The target was dihydrofolate reductase from Bacillota, an enzyme that reduces dihydrofolate to tetrahydrofolate. Its binding site comprised a strand-lined pocket and the surrounding helices and loops, and the binder was a 76-residue miniprotein.

Target sequence: MDRKVILYIAMSIDGFIARKNGDVDWLEGDGSDEKADMGYEDFYEDIDTVIMGRTTYEQILTFGEYPYKGSKGYVYTSKDTDNNEDVVFTKEKPEELIDRLKKNDGKNIWVVGGSLIIDEFIKKNLIDEYVISIIPTILGDGIPLFRGNDSQMEFKLDKHEMVNGIVLLYYSKRINNK

Starting binder: SEEERSEEDIARLRRLMEEARNAPNPRKWFREHRREFIELLRRLRESGKIDDPVAINIIMLGQMLGGFYRRMPLSQ

Co-folded model of the target and the binder:
């Protein structure tokens, strides 16, 4: 089974995932079609594994019950922490974890966040598919999704969707045939 | 106190998430309460209870696109 490592996230037109102060008040469509379904349900249906940093994990729990039951969770941390029914706490190098996961049968793997984990996976070229929601806002400054020192990468556009002024872009890496 | 306010904001946020999940029309319910979610998140960030804006991005994206409510497993 060809499992894919997927990044699924929103960013501004100019490439930021949050304001410098961390505000995400700008995550809003333009109001043109509030009823449309953007296919998140189909996206998550194909996920059986989630990967996140410890800060992201703890932040998610601030909002209530763990939302990714049914998927195997991996939480990166430098602290010795006992696993629980939802997640394995790990210090494993990301490339080793991904290699191991891809050798087994399964569905896709979602790199949830935070920004440090995402940056590491991008730098190590571990993301197979980028699902990026473009919010119709220019922020002018903020926390970037892509750092300026990343290597150049080329993509194939697999599909796009639009709802409420938000454009979802589904990019996969081009296969280097030559 | 600021700590007591933060605990109240977290409790309210959790109740809103549960109420949205159980509403007859969760997307409509979230639209009507979006402003309150944003204000709760802002206060929690300002008080230091939110350290990871990427986690907030993911949650808001899920709610905005309707997937978070419909894709959350029924917990019990």
């Amino acid at each position: 089974m060809d499992r894919k490592v997927i990044l699924y996230i929103a960013m501004s037109i100019d490439g930021f995932i949050a304001r410098k102060n961390g505000d995400v008040d700008w995550l809003e469509g333009d109001g043109s079609d509030e009823k449309a379904d953007m296919g998140y349900e189909d996206f998550y249906e194909d996920i059986d594994t989630v990967i996140m940093g410890r800060t992201t994990y703890e932040q998610i729990l601030t909002f209530g019950e763990y939302p990714y039951k049914g998927s195997k969770g991996y939480v990166y941390t430098s602290k010795d922490t006992d696993n629980n029914e939802d997640v394995v706490f790990t210090k494993e190098k990301p490339e080793e974890l991904i290699d191991r996961l891809k050798k087994n049968d399964g569905k896709n793997i979602w790199v949830v966040g935070g920004s440090l984990i995402i940056d590491e996976f991008i730098k190590k070229n571990l993301i197979d598919e980028y699902v990026i929601s473009i919010i119709p806002t220019i922020l002018g400054d903020g926390i970037p999704l892509f750092r300026g020192n990343d290597s150049q990468m080329e993509f194939k556009l697999d599909k796009h969707e639009m709802v409420n002024g938000i454009v979802l872009l589904y990019y996969s890496k081009r296969i280097n045939n030559k | 106190s600021e700590e007591e306010r933060s605990e109240e904001d977290i409790a309210r946020l959790r109740r809103l998430m549960e109420e949205a999940r159980n509403a007859p029309n969760p997307r409509k319910w979230f639209r009507e309460h979006r402003r309150e979610f944003i204000e709760l998140l802002r206060r929690l960030r300002e008080s230091g209870k939110i350290d990871d804006p990427v986690a907030i991005n993911i949650i808001m994206l899920g709610q905005m696109l309707g997937g978070f409510y419909r894709r959350m497993p029924l917990s019990q």

All structures and binding outcomes here were predicted, with no experimental support. Each mutant was compared with the parent sequence, the best design up to that point. Mutations always refer to the binder, and the residues they contacted belong to the target.

The first mutation, p.Arg71Lys, replaced a loop arginine resting against the target's Glu41, Tyr44 and Glu45. Our model estimated that it did not appreciably change binding, so the parent sequence stayed. The lysine found no lasting partner, suggesting that those contacts contributed little.

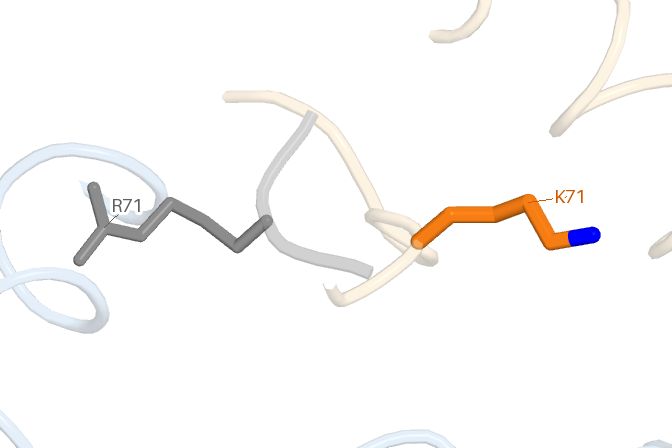
Binder p.Arg71Lys with the old side chain gray and the new orange; target residues, blue in close-ups, are too distant to appear here. In every panel, a dashed line is a polar contact in that particular model; only those that persist from model to model count as bonds in the text.

In the third helix, p.Leu65Phe enlarged a residue touching the target's Val163 and Leu168. Introducing it kept predicted affinity about level, and it was not retained. The ring met Met38, Ile166 and Leu168, apparently trading one hydrophobic fit for another.

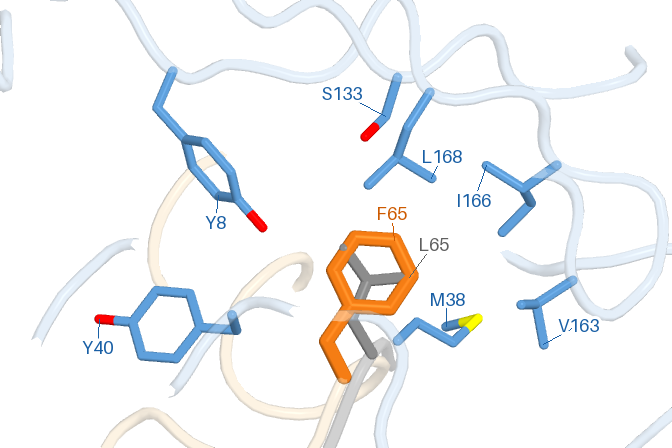
Binder p.Leu65Phe among target Met38, Val163, Ile166 and Leu168.

With p.Arg70Lys, the mutated loop residue was one that formed salt bridges to the target's Asp37 and Glu41. The predicted binding verdict was steady, leaving the parent sequence in place. Lysine kept the positive charge and the Glu41 bridge, which seemed sufficient.

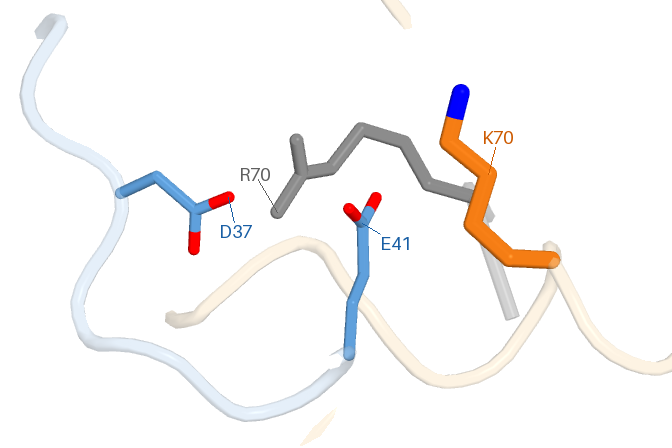
Binder p.Arg70Lys beside target Asp37 and Glu41.

Next came p.Lys49His + p.Arg71Tyr. Lys49 hydrogen-bonded through its backbone to the target's Gln59, while Arg71 lay against Glu41, Tyr44 and Glu45. For this mutant, modelled binding persisted essentially unchanged, and neither mutation was kept. Histidine preserved the backbone bond, which needs no particular side chain, and tyrosine touched only Glu41.

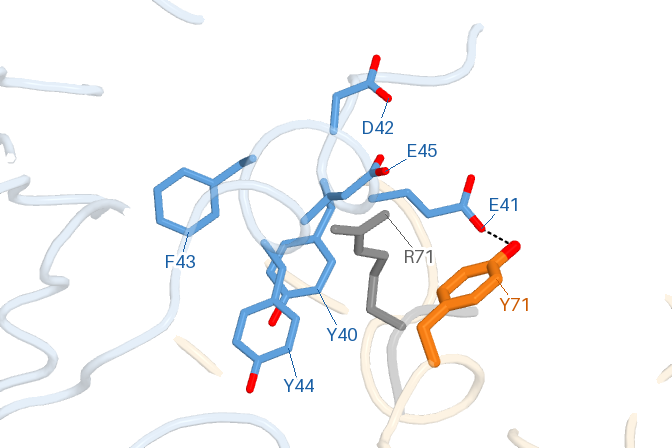
Binder p.Arg71Tyr near target Glu41, Tyr44 and Glu45.

In p.Ile50Leu + p.Phe68Leu, the old loop residues touched the target's Gln59 and Phe63 (position 50) and Pro67 (position 68). This mutant was predicted to roughly match the parent sequence, which stayed. Leu50 met Gln59 and Thr62, and Leu68 met Tyr40, plausibly an even exchange of nonpolar contacts.

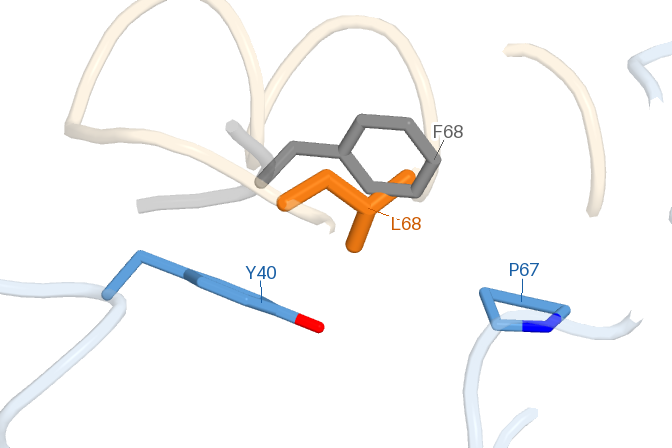
Binder p.Phe68Leu with target Tyr40 and Pro67.

The pair p.Arg42Gln + p.Gly62Gln altered a second-helix arginine that grazed the target's Asp23 and Asp25, and a third-helix glycine with no regular partner. It was predicted to favor complex formation and became the parent sequence. Gln42 remained marginal, whereas Gln62 lay against Tyr40 and hydrogen-bonded to Tyr40 and Tyr68. An amide reaching previously unused tyrosines could explain the gain, although neither mutation was tested alone.

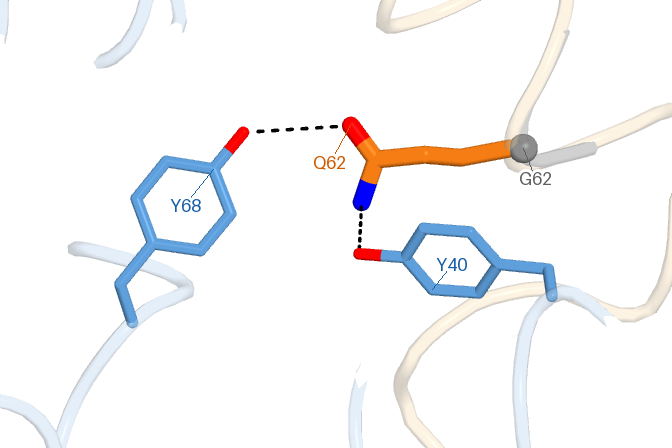
Binder p.Gly62Gln with target Tyr40 and Tyr68.

The mutation p.Leu65Ser put a small polar residue where leucine touched the target's Val163 and Leu168. Our model estimated that it boosted binding, and it was carried forward. Serine sat against Met38 and Tyr40 and hydrogen-bonded to the backbone of Gly39 and Tyr40, while the binder's Arg21 gained a salt bridge to the target's Glu65. These polar links may have outweighed the lost hydrophobic contact.

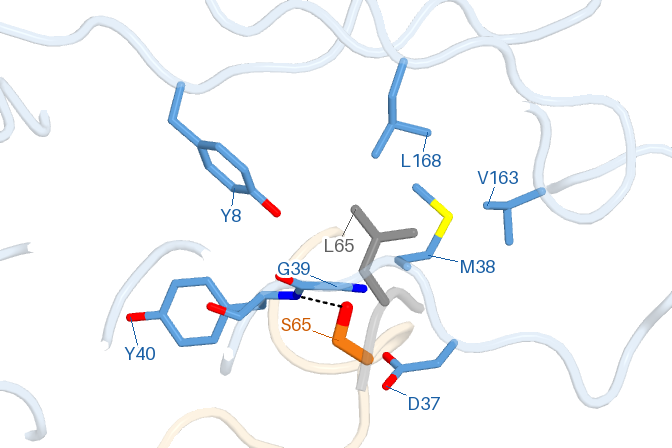
Binder p.Leu65Ser with target Met38, Gly39, Tyr40, Val163 and Leu168.

In p.Arg31Gln + p.Asn57Asp, the second-helix arginine had bonded to the backbone of the target's Glu34. The third-helix asparagine had touched Ile9, Ala10 and Leu27 and bonded to the backbone of Ala10 and Ile17. Introducing both sharply lowered predicted affinity, and they were discarded. The binder shifted, Gln31 lost contact, and Asp57 touched Ala18 and Leu27 without the former hydrogen bonds. Aspartate lacks asparagine's donor group and is costly to bury, a plausible cause that the pairing left unproven.

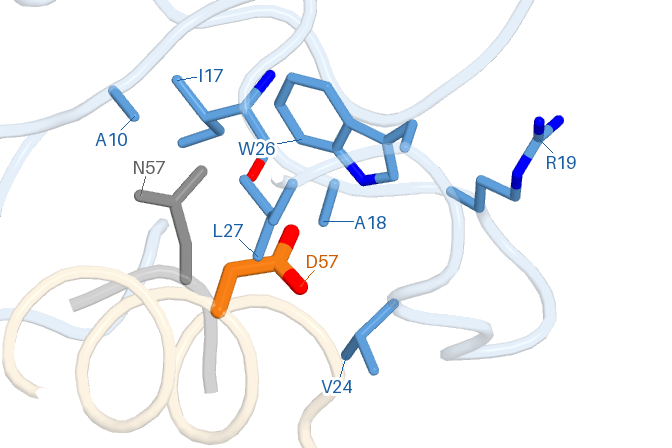
Binder p.Asn57Asp among target Ala10, Ile17, Ala18 and Leu27.

Then came p.Ile50Met + p.Arg70Leu. In the parent sequence, Ile50 touched the target's Gln59, while Arg70 now leaned on Tyr44 and paired with Glu45. The predicted verdict was worsened binding, so both were dropped. Met50 added Phe63, but Leu70 had no stable partner. Losing a positive charge beside an acidic helix may have contributed.

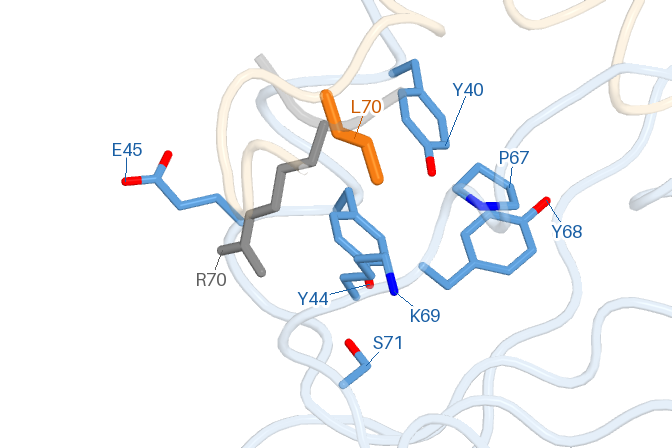
Binder p.Arg70Leu near target Tyr44 and Glu45.

The mutation p.Val54Lys replaced a third-helix valine nestled against the target's Ile17, Gly114 and Ser115. For this mutant, computed binding deteriorated greatly, and valine stayed. Lysine reached more residues and even formed a salt bridge with Asp119, but it lay among Ile9, Ile17, Ile118 and Leu145, close to the positive Arg147. Burial and charge repulsion probably outweighed the added contacts.

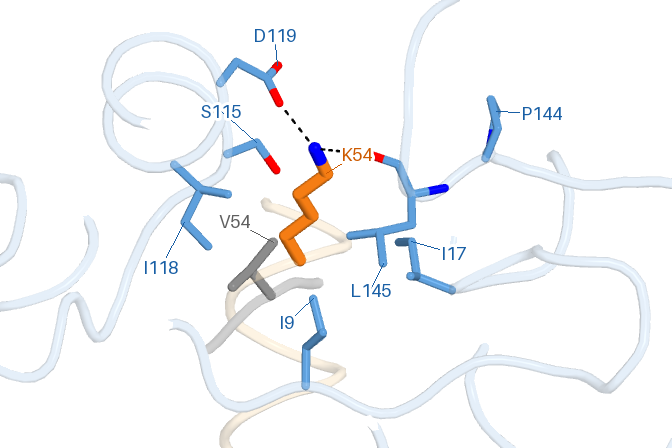
Binder p.Val54Lys among target Ile9, Ile17, Ile118, Asp119 and Leu145.

The loop mutation p.Met72Leu changed a residue without a consistent target partner. The mutant was expected to bind about as well as the parent sequence, which was retained. Leucine also stayed clear of the target. The binder's Arg70 lost its bridge to Glu45, suggesting that this bridge was dispensable.

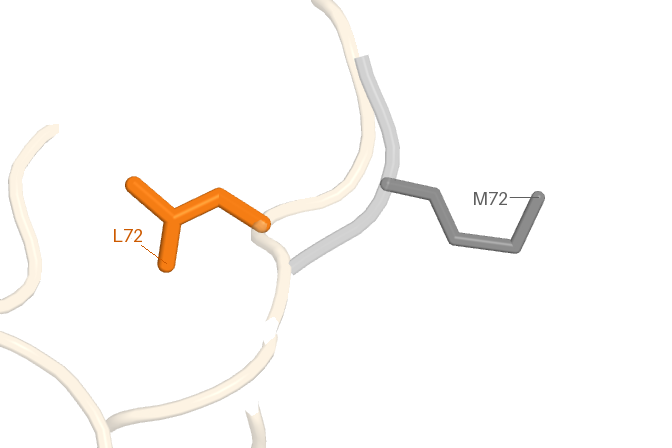
Binder p.Met72Leu, with no target residue near enough to draw.

In p.Phe37Arg + p.Arg70Glu, the second-helix phenylalanine had touched the target's Phe63, and the arginine Tyr44 and Glu45. The pair was predicted to strongly disfavor complex formation and was set aside. Arg37 made no lasting contact, and Glu70 only brushed Glu41. Either the lost aromatic contact or an acid facing acids could have been responsible.

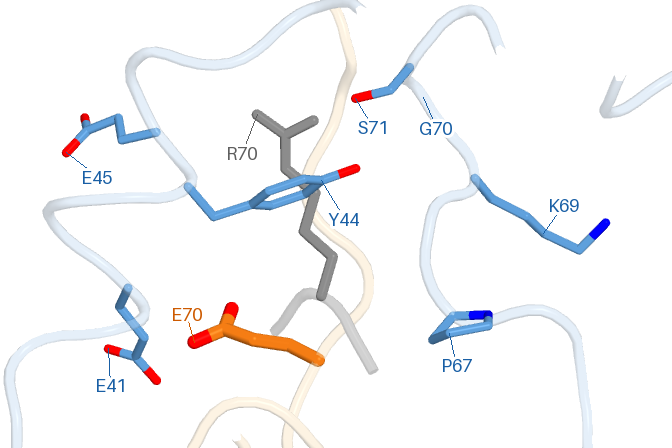
Binder p.Arg70Glu near target Glu41, Tyr44 and Glu45.

The loop pair p.Ile50Leu + p.Asp51Asn changed two neighbors of the target's Gln59, one touching it and the other hydrogen-bonding to it through the backbone. Our model estimated that the pair boosted binding, making it the parent sequence. Leu50 touched both Gln59 and Phe63, and Asn51 kept the backbone bond. Closer packing or removal of a negative charge may have helped. Leucine had earlier appeared in a neutral pair, and Met50 had reached Phe63 in a losing one, so that contact could not be given the credit.

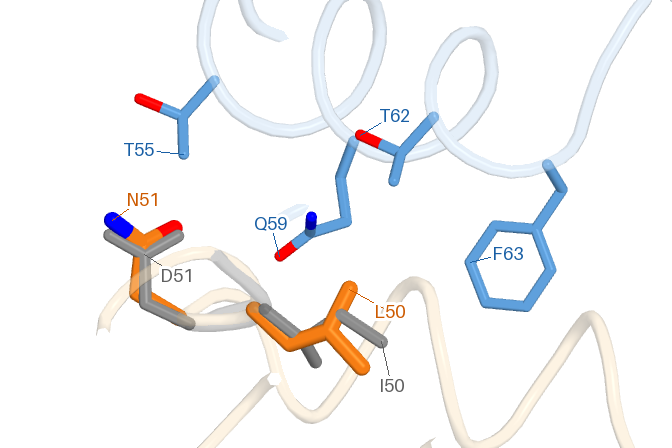
Binder p.Ile50Leu + p.Asp51Asn beside target Gln59 and Phe63.

With p.Met17Ala + p.Leu61Gln, the mutated residues were a first-helix methionine against the target's Phe63 and a third-helix leucine against Tyr8, Ile9 and Ala10. Introducing both greatly lowered predicted affinity, and neither was kept. Ala17 scarcely reached Phe63, and Gln61 retained only Ala10. Two hydrophobic contacts had been eroded at once, so their shares of the loss were unclear.

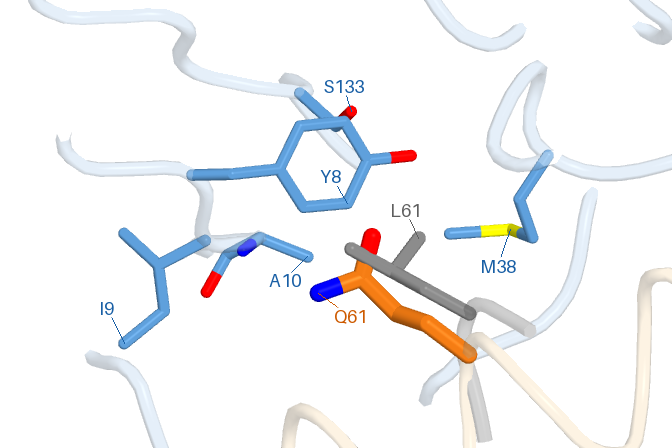
Binder p.Leu61Gln against target Tyr8, Ile9 and Ala10.

In the second helix, p.Arg27Asp reversed the charge of a residue that paired with the target's Asp37 and bonded to the backbone of Lys35. The predicted verdict was much worsened binding, so arginine stayed. Aspartate made no steady contact, probably being too short for the backbone bond and repelled by this acidic loop.

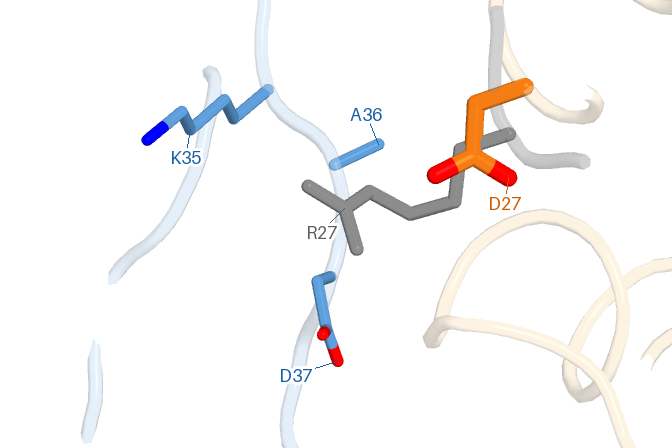
Binder p.Arg27Asp beside target Lys35, Ala36 and Asp37.

The mutation p.Ser65Met replaced a serine that touched the target's Tyr40 and bonded to its backbone. For this mutant, predicted binding remained about the same, and serine was kept. Methionine met Val163, Ile166 and Leu168 instead. The position apparently allowed either polar bonding or hydrophobic packing, although the contacts did not explain why methionine matched serine when leucine had trailed it.

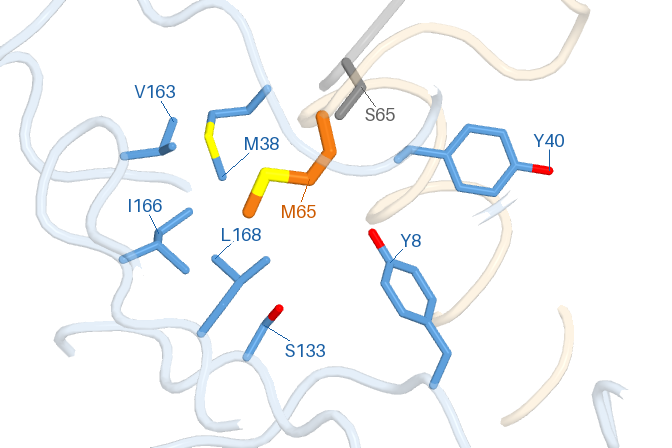
Binder p.Ser65Met among target Tyr40, Val163, Ile166 and Leu168.

The best design carried p.Arg42Gln + p.Ile50Leu + p.Asp51Asn + p.Gly62Gln + p.Leu65Ser. It was predicted to bind far better than the starting binder, with a confidently modelled interface.

Final binder: SEEERSEEDIARLRRLMEEARNAPNPRKWFREHRREFIELLQRLRESGKLNDPVAINIIMLQQMSGGFYRRMPLSQ

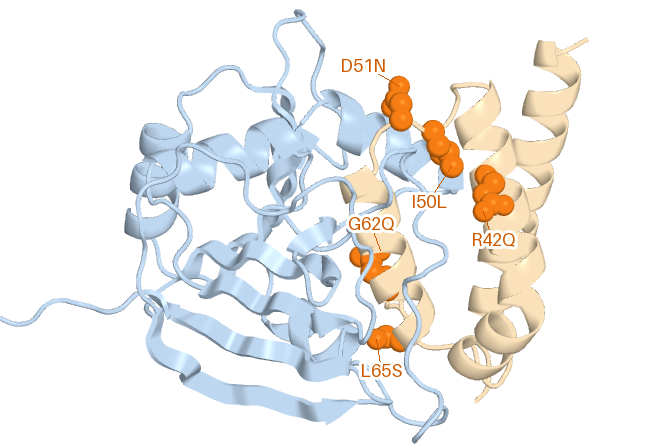
The final complex, with the target pale blue, the binder pale orange and the mutated side chains as orange spheres.

The predictions favored a binder whose third helix filled the pocket with uncharged side chains: compact, nonpolar Val54, hydrophobic Leu61 against the target's strand, and Asn57 bonding to target backbone. Binder Met17, Phe37 and Leu50 supplied nonpolar cover for the target's Phe63. Binder Gln62 reached the target's Tyr40 and Tyr68, position 65 accepted serine or methionine, and Asn51 offered a neutral loop residue beside the target's Gln59. At the acidic rim, the predictions favored binder Arg27 and, less certainly, a positive charge at 70, while 71 and 72 were tolerant.

The clearest things to avoid were lysine at binder position 54 and an acid at 27, each tested alone. Paired mutations also cautioned against aspartate at 57, glutamate at 70, and smaller or polar replacements for the hydrophobic residues at 17, 37 and 61.